How can an antibody hold a surface where long, positively charged arginines lie among aromatic rings? The charges need polar partners to replace the water they lose, while the rings need close-fitting cover. This is the problem posed by a largely helical site on the cyanobacterial phycobilisome degradation protein NblA.

Target sequence: MNTKLGNSELTLAEVFFQVYQQGKIEHSHRQHLRATLLKENISEEEQTAINRLLYAVRRGWLQIAE

Starting antibody Fv: VH: EVQLVESGGGVVQPGGSLRLSCVASGFTFSSYDMNWVRQAPGKGLEWVAFVGYDGSVKYYAESVRGRFTISRDDSKNTVFLQMDSLRPEDTAIYYCAKDFSDIGSSYYTDLLDHWGQGTLVTVSS VL: QSALTQPASVSGSPGQSITISCTGTTSVVGRFNKVSWYQQHPGKAPKAIIFDASKRPSGISNRFSGSKFGNTASLTISGLQAEDEADYYCAARAPDQPFLFGGGTKVTVL

The two are predicted to dock like this:
């Protein structure tokens, strides 16, 4: 099994599930999202999911934890 | 003056389809999220569907998910609700409602600040 | 069976103050100050009267005030008048939908 190190234990889908279930974005979630946004090959599905998340933050439907 | 005018309501049999329209004026339509809210006779308000200002984000009430589709056409200042597989419990007045916040706002809130007068949908045999 | 609970009816005499409660879970009412209130007269569309739990849209009388404590939002109508006789709905965001309405409260002016 190729276990990924560090923050790779969660998939992006699992991060989104946790964020929406909790109603807030934790620091670790933001780091994971930032790493995804720095990829040169962001899939259309990933971009759509990120846009939906940013939309929810803008509307105040999700809280950003500091 | 903000105006929202719904149309397309009518009487259909169970299992039928209707397409509702809401024509907007008096504001920059393409900058605002839009909603459908319904009210069954003698009952309270029930939120039905949401479409984001650019059409990319949509939400549906569980009671209509898979049967209703919200969309918008900014060239016609119109939001639509395609209603398929209609059931008697879908009988209601359907209101179009405008979100208060535009895309340029520095602060967003959850408020439906303008509503149309509604269009009646009756689903009966 | 709304997740936002309102009393079915509230009544008062002209000039009195009345309060309508709206109670939900922490994830609905207590997490953000995004509760709104709507007034609906018979045969008319709803009209927004309070947003962000306590703010009034332009043109709404200061006889209408709102507050929130814990999982309960409250709408207070002071100086009750005959035209205040209407149905009142609270609304808030739930995790899985942008708007969730309470069941409504009928206000009767005696």
């Amino acid at each position: 099994m190729n276990t990924k190190l560090g923050n790779s234990e969660l998939t992006l889908a699992e991060v989104f599930f946790q964020v929406y279930q909790q109603g807030k974005i934790e620091h670790s979630h933001r780091q994971h999202l930032r790493a995804t946004l720095l990829k040169e090959n962001i899939s259309e599905e990933e971009q759509t999911a990120i846009n939906r998340l940013l939309y929810a933050v803008r509307r105040g439907w999700l809280q950003i934890a500091e | 003056e903000v105006q929202l005018v719904e149309s397309g309501g009518g009487v259909v049999q169970p299992g039928g389809s209707l397409r509702l329209s809401c024509v907007a004026s008096g504001f920059t339509f393409s900058s605002y999220d839009m909603n459908w809210v319904r009210q069954a006779p003698g009952k309270g308000l029930e939120w039905v569907a949401f479409v984001g200002y650019d059409g990319s984000v949509k939400y549906y009430a569980e009671s209509v998910r898979g049967r209703f589709t919200i969309s918008r056409d900014d060239s016609k200042n119109t939001v639509f609700l395609q209603m398929d597989s209609l059931r008697p419990e879908d009988t209601a007045i359907y209101y179009c409602a405008k979100d208060f916040s535009d895309i340029g706002s520095s602060y967003y809130t959850d408020l439906l600040d303008h509503w149309g007068q509604g269009t009646l949908v009756t689903v009966s045999s | 069976q709304s997740a936002l609970t309102q009393p079915a009816s509230v009544s008062g005499s002209p000039g009195q103050s009345i309060t309508i409660s709206c109670t939900g879970t922490t994830s609905v009412v207590g997490r953000f100050n995004k509760v709104s209130w709507y007034q609906q007269h018979p045969g008319k569309a709803p009209k927004a009267i309070i947003f962000d739990a306590s703010k009034r849209p332009s043109g709404i009388s200061n006889r209408f005030s709102g507050s929130k404590f814990g999982n309960t939002a409250s709408l207070t109508i002071s100086g009750l008048q005959a035209e205040d006789e209407a149905d009142y709905y609270c609304a808030a965001r739930a995790p899985d939908q942008p708007f969730l309405f309470g069941g409504g409260t009928k206000v009767t002016v005696l």

Numbering runs sequentially along each chain, and antibody residues are marked heavy-chain or light-chain. All structures and effects on binding described here come from computation, not experiment.

The site includes the target's helical R52, Y55, R58 and R59, followed by a loop bearing G60, W61 and L62. At the start, heavy-chain CDR-H2 lies against target R52, Y55 and W61, heavy-chain D33 and D99 pair with target R59, and light-chain CDR-L3 touches target W61. This design is the first running best.

## Trial 1: Moving a lysine

What happens with heavy-chain K58L in CDR-H2 and light-chain V29K in CDR-L1?

Result: The modelled interface improves, and the pair enters the running best. Heavy-chain L58 keeps the lysine's backbone hydrogen bond to target R52, while light-chain position 29 has no lasting contact before or after. Elsewhere, heavy-chain I103 meets target R59 and light-chain P95 meets target Y20, though heavy-chain Y59 leaves target W61. Removing a positive charge near arginines may help, but neither substitution is isolated.

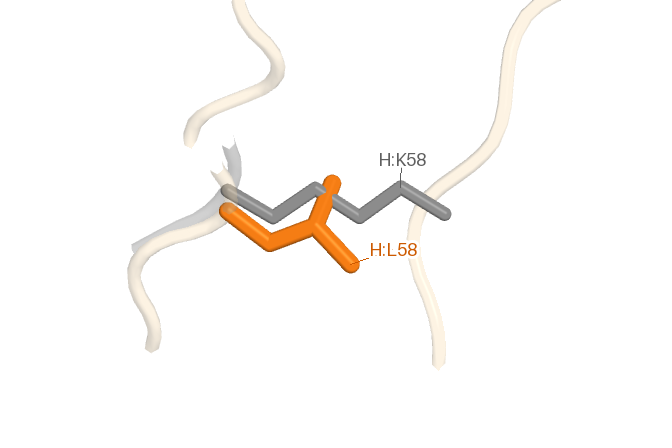
Heavy-chain K58L, with the old side chain gray and the new one orange; target residues, blue in these close-ups, are too distant to appear. Each close-up shows one of several predicted models, with close polar atoms joined by dashes; the discussion ignores those that don't recur across predictions.

## Trial 2: CDR-H3 and CDR-L1

How do heavy-chain I103E/L111A and light-chain T26M/G30P fare together?

Result: They come out ahead in the prediction and are all carried forward. Heavy-chain position 103 trades packing against target R59 for a backbone hydrogen bond to it; heavy-chain position 111 remains out of contact. Light-chain M26 loses the threonine's backbone hydrogen bond to target Q21, and light-chain P30 rests against target G23, where the glycine only grazed target Q21.

Light-chain R31 also gains a hydrogen bond to the target's G60 backbone, and heavy-chain Y59 returns to target W61. Proline may steady CDR-L1, although credit belongs to the whole set.

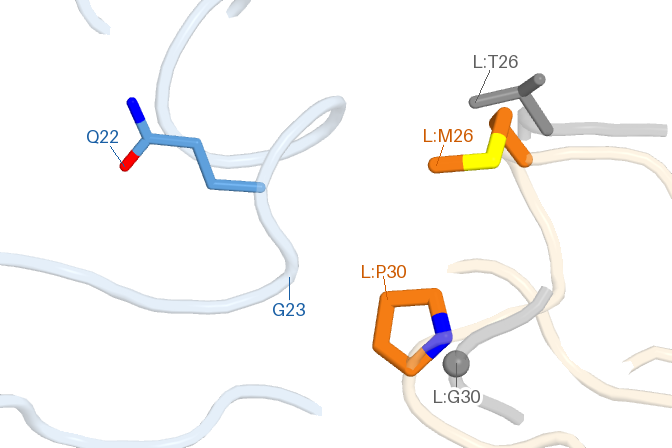
Light-chain T26M/G30P, shown with target Q22 and G23.

## Trial 3: Tyrosine to isoleucine

What does heavy-chain Y59I do in CDR-H2?

Result: The modelled interface is essentially unchanged, so the running best stays. The tyrosine touches target R52 and W61, whereas the smaller isoleucine reaches only R52. Heavy-chain L58 also loses its backbone hydrogen bond. The contacts do not explain why these losses cost so little.

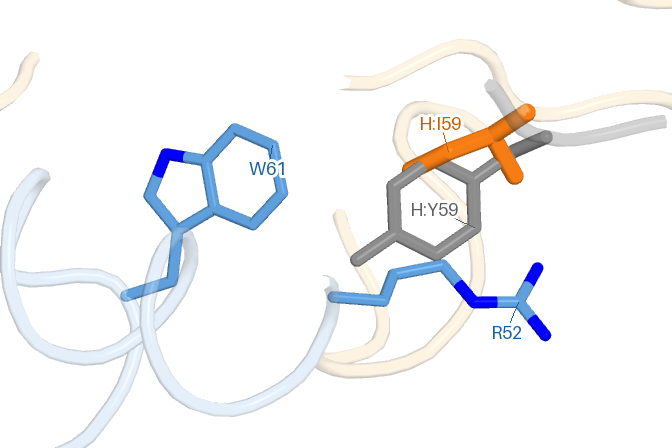
Heavy-chain Y59I beside target R52 and W61.

## Trial 4: A serine and an arginine

What follows from heavy-chain S56N with light-chain R31V?

Result: The modelled interface deteriorates sharply, and the pair is dropped. No reliable binding arrangement emerges, so only the old contacts can guide us. Heavy-chain S56 brushes target Y55 and R58, while light-chain R31 bonds to the target's G60 backbone and lies against W61. Valine cannot donate that hydrogen bond, and asparagine may crowd the helix.

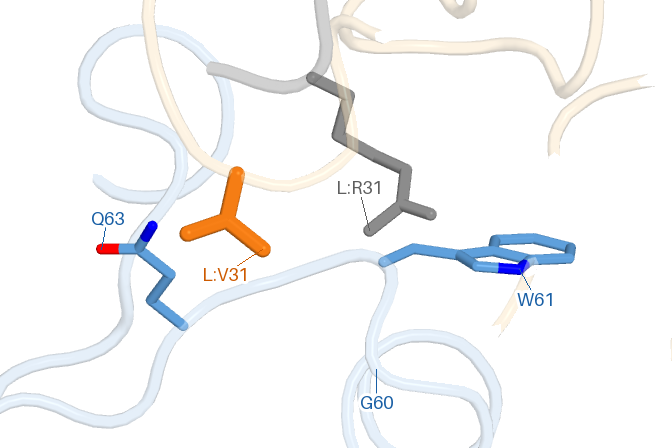
Light-chain R31V placed on the earlier pose, with target G60, W61 and Q63.

## Trial 5: Isoleucine in CDR-L1

How does light-chain R31I compare with the running best?

Result: It comes out behind in the prediction and is not kept. Isoleucine makes no persistent target contact, giving up the arginine's hold on target G60 and W61. Light-chain P30 also leaves target G23, and heavy-chain E103 loses its bond to target R59. In this pose, hydrophobicity seems a poor replacement for reach and hydrogen bonding.

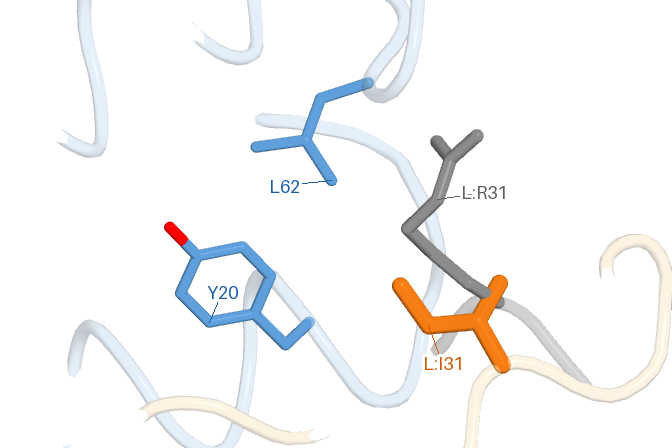
Light-chain R31I, shown with target Y20 and L62.

## Trial 6: Valine in CDR-L1

What about light-chain R31V alone?

Result: Again the modelled interface deteriorates, leaving the running best in place. Valine likewise loses target G60 and W61, and other contacts with target Y20, N51 and R59 lapse. The setback is smaller than in trial 4, suggesting that heavy-chain S56N adds harm there.

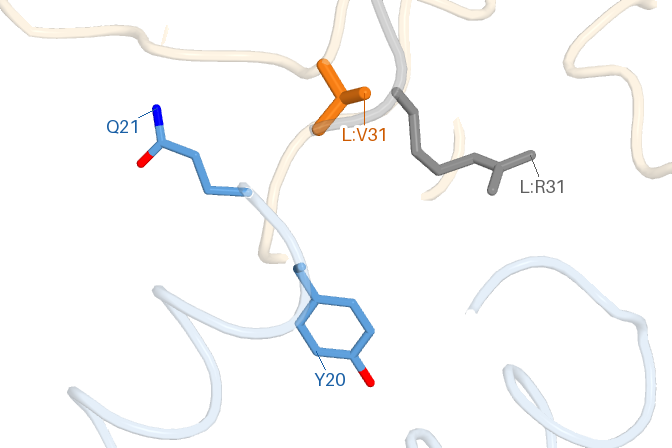
Light-chain R31V, shown with target Y20 and Q21.

## Trial 7: Glycine and threonine

How does the design respond to heavy-chain F50G with light-chain R31T?

Result: The variant comes out behind in the prediction and is set aside. Its placement on the target is uncertain. Glycine removes the CDR-H2 ring that lies against target Y55 and W61, and threonine, though polar, is probably too short to replace the arginine's bond to target G60. Either could account for the decline.

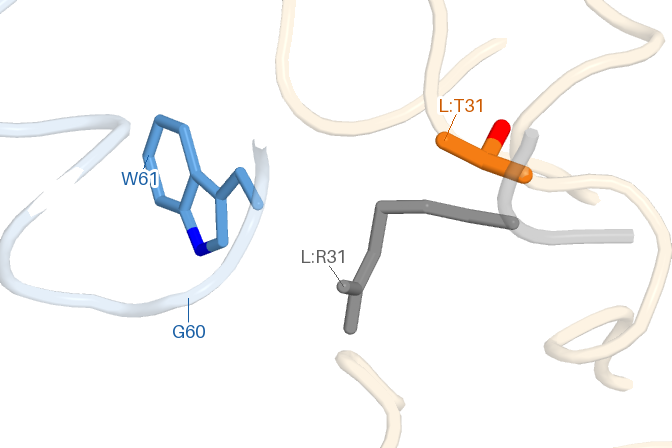
Light-chain R31T placed on the earlier pose, near target G60 and W61.

## Trial 8: Moving an aspartate

What is the effect of heavy-chain D33S/Y59D?

Result: This pair falls far behind in the prediction and is discarded. The model finds no dependable pose. Heavy-chain D33, in CDR-H1, normally hydrogen-bonds to target Y55 and forms a salt bridge with target R59; serine lacks the necessary charge. The new aspartate, meanwhile, puts a charge where tyrosine covers target W61, which may also be costly.

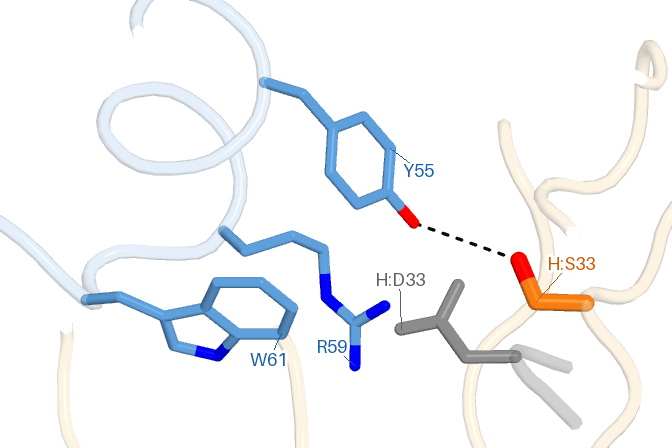
Heavy-chain D33S with target Y55, R59 and W61.

## Trial 9: Across three loops

What comes of heavy-chain V57N with light-chain R31V/R93L/P95L?

Result: A large deterioration of the modelled interface rules out the set. No convincing complex is predicted. In the running best, heavy-chain V57 fits against target N51, R52 and Y55, light-chain R93 against target W61, and light-chain P95 against target Y20 and L62. Disturbing these may compound the cost of light-chain R31V, but their shares cannot be separated.

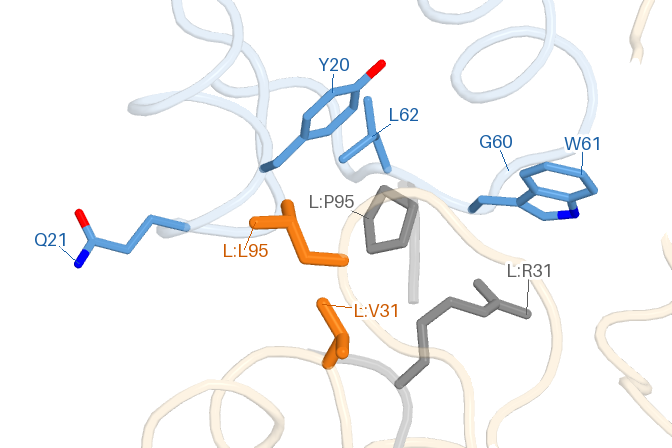
Light-chain R31V/P95L placed on the earlier pose, with target Y20, Q21, G60, W61 and L62.

## Trial 10: CDR-H2 and CDR-L3

Where do heavy-chain Y53E/S56R/Y59F and light-chain R93N leave the design?

Result: They come out far behind in the prediction, and none is retained. The pose is unresolved. Heavy-chain Y53E removes a ring from target Y55 and R59, heavy-chain S56R brings positive charge toward target R58, and light-chain R93N shortens a side chain touching target W61. Heavy-chain Y59F removes only a hydroxyl, but no individual cause is established.

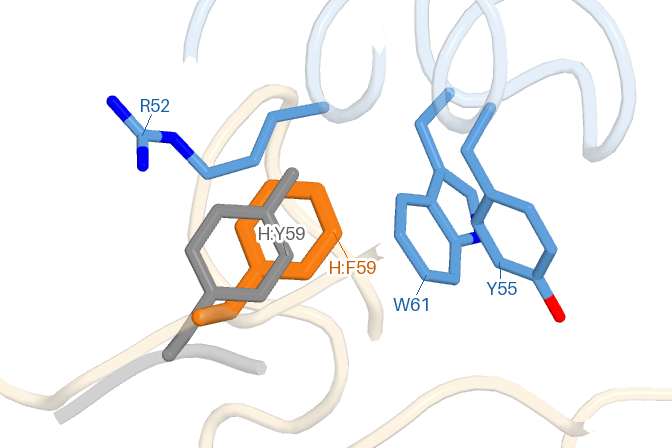
Heavy-chain Y59F with target R52, Y55 and W61.

## Trial 11: Tyrosine in CDR-H1

How does heavy-chain D33Y perform alone?

Result: The modelled interface deteriorates severely, so the aspartate stays. No trustworthy pose remains. Tyrosine cannot form the salt bridge to target R59 and may be too bulky beside target Y55. Together with trial 8, where small serine occupies this position, the result suggests that the negative charge matters.

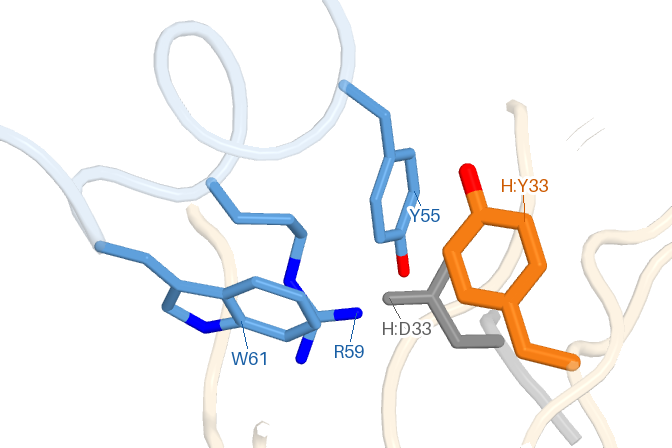
Heavy-chain D33Y with target Y55, R59 and W61.

## Trial 12: Serine and proline

What changes with heavy-chain G52S and light-chain R93P?

Result: The pair comes out ahead in the prediction and joins the running best. Heavy-chain S52 presses against target Y55, which glycine scarcely reaches. Light-chain P93 keeps the contact with target W61 while shedding a positive charge.

The antibody also shifts. Heavy-chain Y53 leaves target Y55 and R59 to hydrogen-bond with target R58, heavy-chain E103 gains a backbone bond to that same arginine, and heavy-chain D99 regains its salt bridge with target R59. The gain may reflect this resettling as much as either side chain.

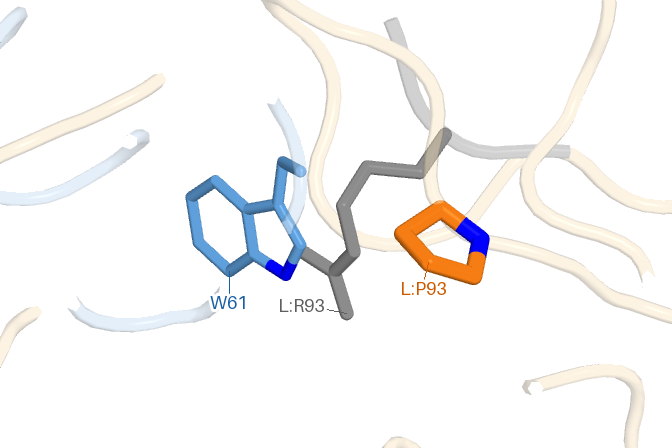
Light-chain R93P beside target W61.

## Trial 13: Revisiting a substitution

How does heavy-chain Y59I fare in the shifted pose?

Result: This time the modelled interface improves, and isoleucine is carried forward. It gives up a hydrogen bond from the tyrosine to the target's R52 backbone, but touches both target R52 and W61. Keeping the tryptophan contact, which is lost in trial 3, may explain the difference. The gain comes despite heavy-chain framework R65 approaching the like-charged target R52.

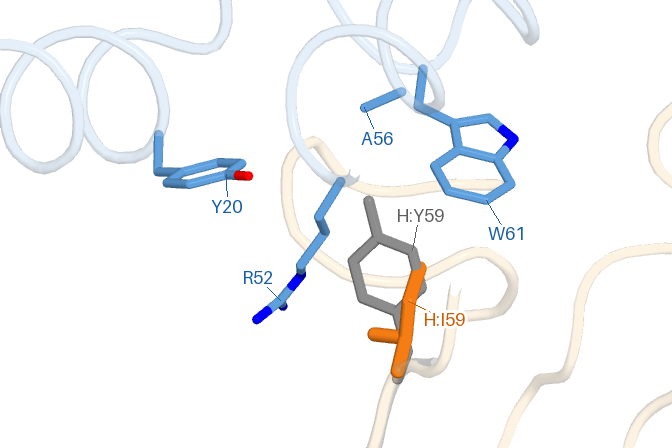
Heavy-chain Y59I with target Y20, R52, A56 and W61.

## Trial 14: Rearranging charges

What results from heavy-chain E103L with light-chain R31D?

Result: The prediction is about level, and the running best is unchanged. Heavy-chain L103 preserves the backbone hydrogen bond to target R58, which needs no glutamate. Light-chain R31 by now bonds to the target's G60 and L62 backbone and touches W61 and Q63; aspartate merely skims G60. Light-chain K34 also loses its bond to the target's R59 backbone.

The contacts leave this tie unexplained. Leucine could offset a loss, or an acid may be tolerated near the target's arginines.

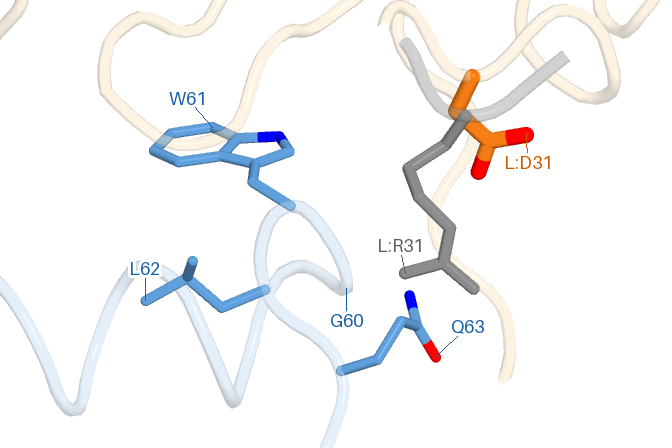
Light-chain R31D with target G60, W61, L62 and Q63.

## Trial 15: Tryptophan in CDR-H3

What does heavy-chain D110W bring?

Result: It comes out far behind in the prediction and is rejected. The antibody has no credible placement. The aspartate forms a salt bridge with target R59 and a hydrogen bond with target W61. A large, neutral indole probably both removes these polar partnerships and crowds the site.

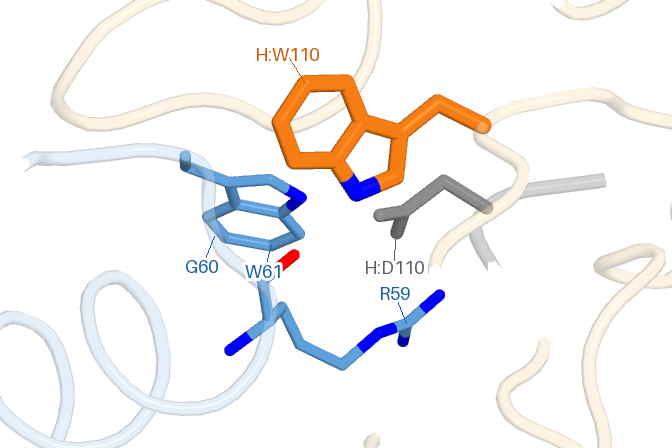
Heavy-chain D110W with target R59, G60 and W61.

## Trial 16: Two aromatic rings

How do the light-chain substitutions K34Y/P98F fare?

Result: The modelled interface deteriorates greatly, and neither is adopted. No pose is predicted with confidence. Light-chain K34 had bonded to the target's R59 backbone, and light-chain P98 had fitted against target W61. The rings may overfill this space, or losing proline may reshape CDR-L3.

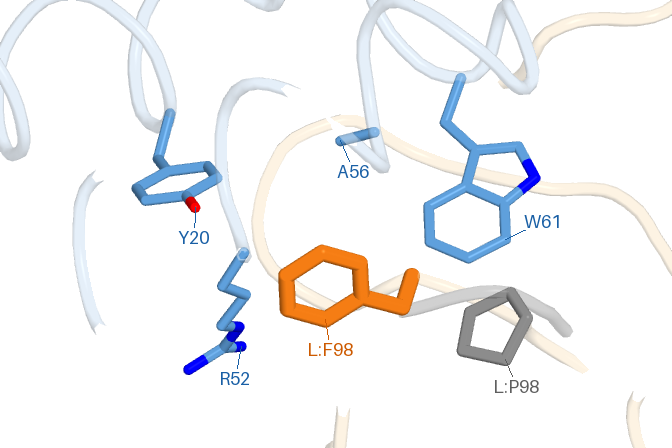
Light-chain P98F placed on the earlier pose, with target Y20, R52, A56 and W61.

## What this target asks of a binder

The overall best is the design from trial 13, carrying heavy-chain G52S/K58L/Y59I/I103E/L111A and light-chain T26M/V29K/G30P/R93P. It comes out far ahead of the start in the prediction, with moderate confidence in its modelled interface.

Final sequence: VH: EVQLVESGGGVVQPGGSLRLSCVASGFTFSSYDMNWVRQAPGKGLEWVAFVSYDGSVLIYAESVRGRFTISRDDSKNTVFLQMDSLRPEDTAIYYCAKDFSDEGSSYYTDALDHWGQGTLVTVSS VL: QSALTQPASVSGSPGQSITISCTGTMSVKPRFNKVSWYQQHPGKAPKAIIFDASKRPSGISNRFSGSKFGNTASLTISGLQAEDEADYYCAAPAPDQPFLFGGGTKVTVL

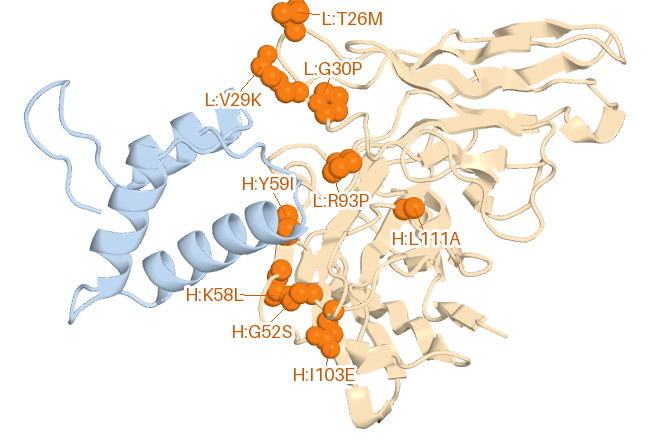
The final complex, with the target pale blue, the antibody pale orange and side chains that differ from the start as orange spheres.

The predictions favor short acidic side chains around target R59, supplied by heavy-chain D33, D99 and D110. Heavy-chain D33 and D110 also hydrogen-bond to target Y55 and W61 respectively, and have the clearest support from single substitutions.

Around the target's rings, the favored design uses close packing: heavy-chain F50, S52 and V57 against Y55, and heavy-chain F50 and I59 with light-chain P93 and P98 against W61. Much of this evidence comes from combined substitutions, and the isoleucine's advantage depends on its surroundings.

For the target's loop backbone, the predictions favor a long hydrogen-bond donor at light-chain position 31, although aspartate ties when paired with heavy-chain E103L. They argue against short, branched hydrophobic residues there, against bulky aromatics replacing heavy-chain D33 or D110, and against enlarging light-chain K34 and P98 together.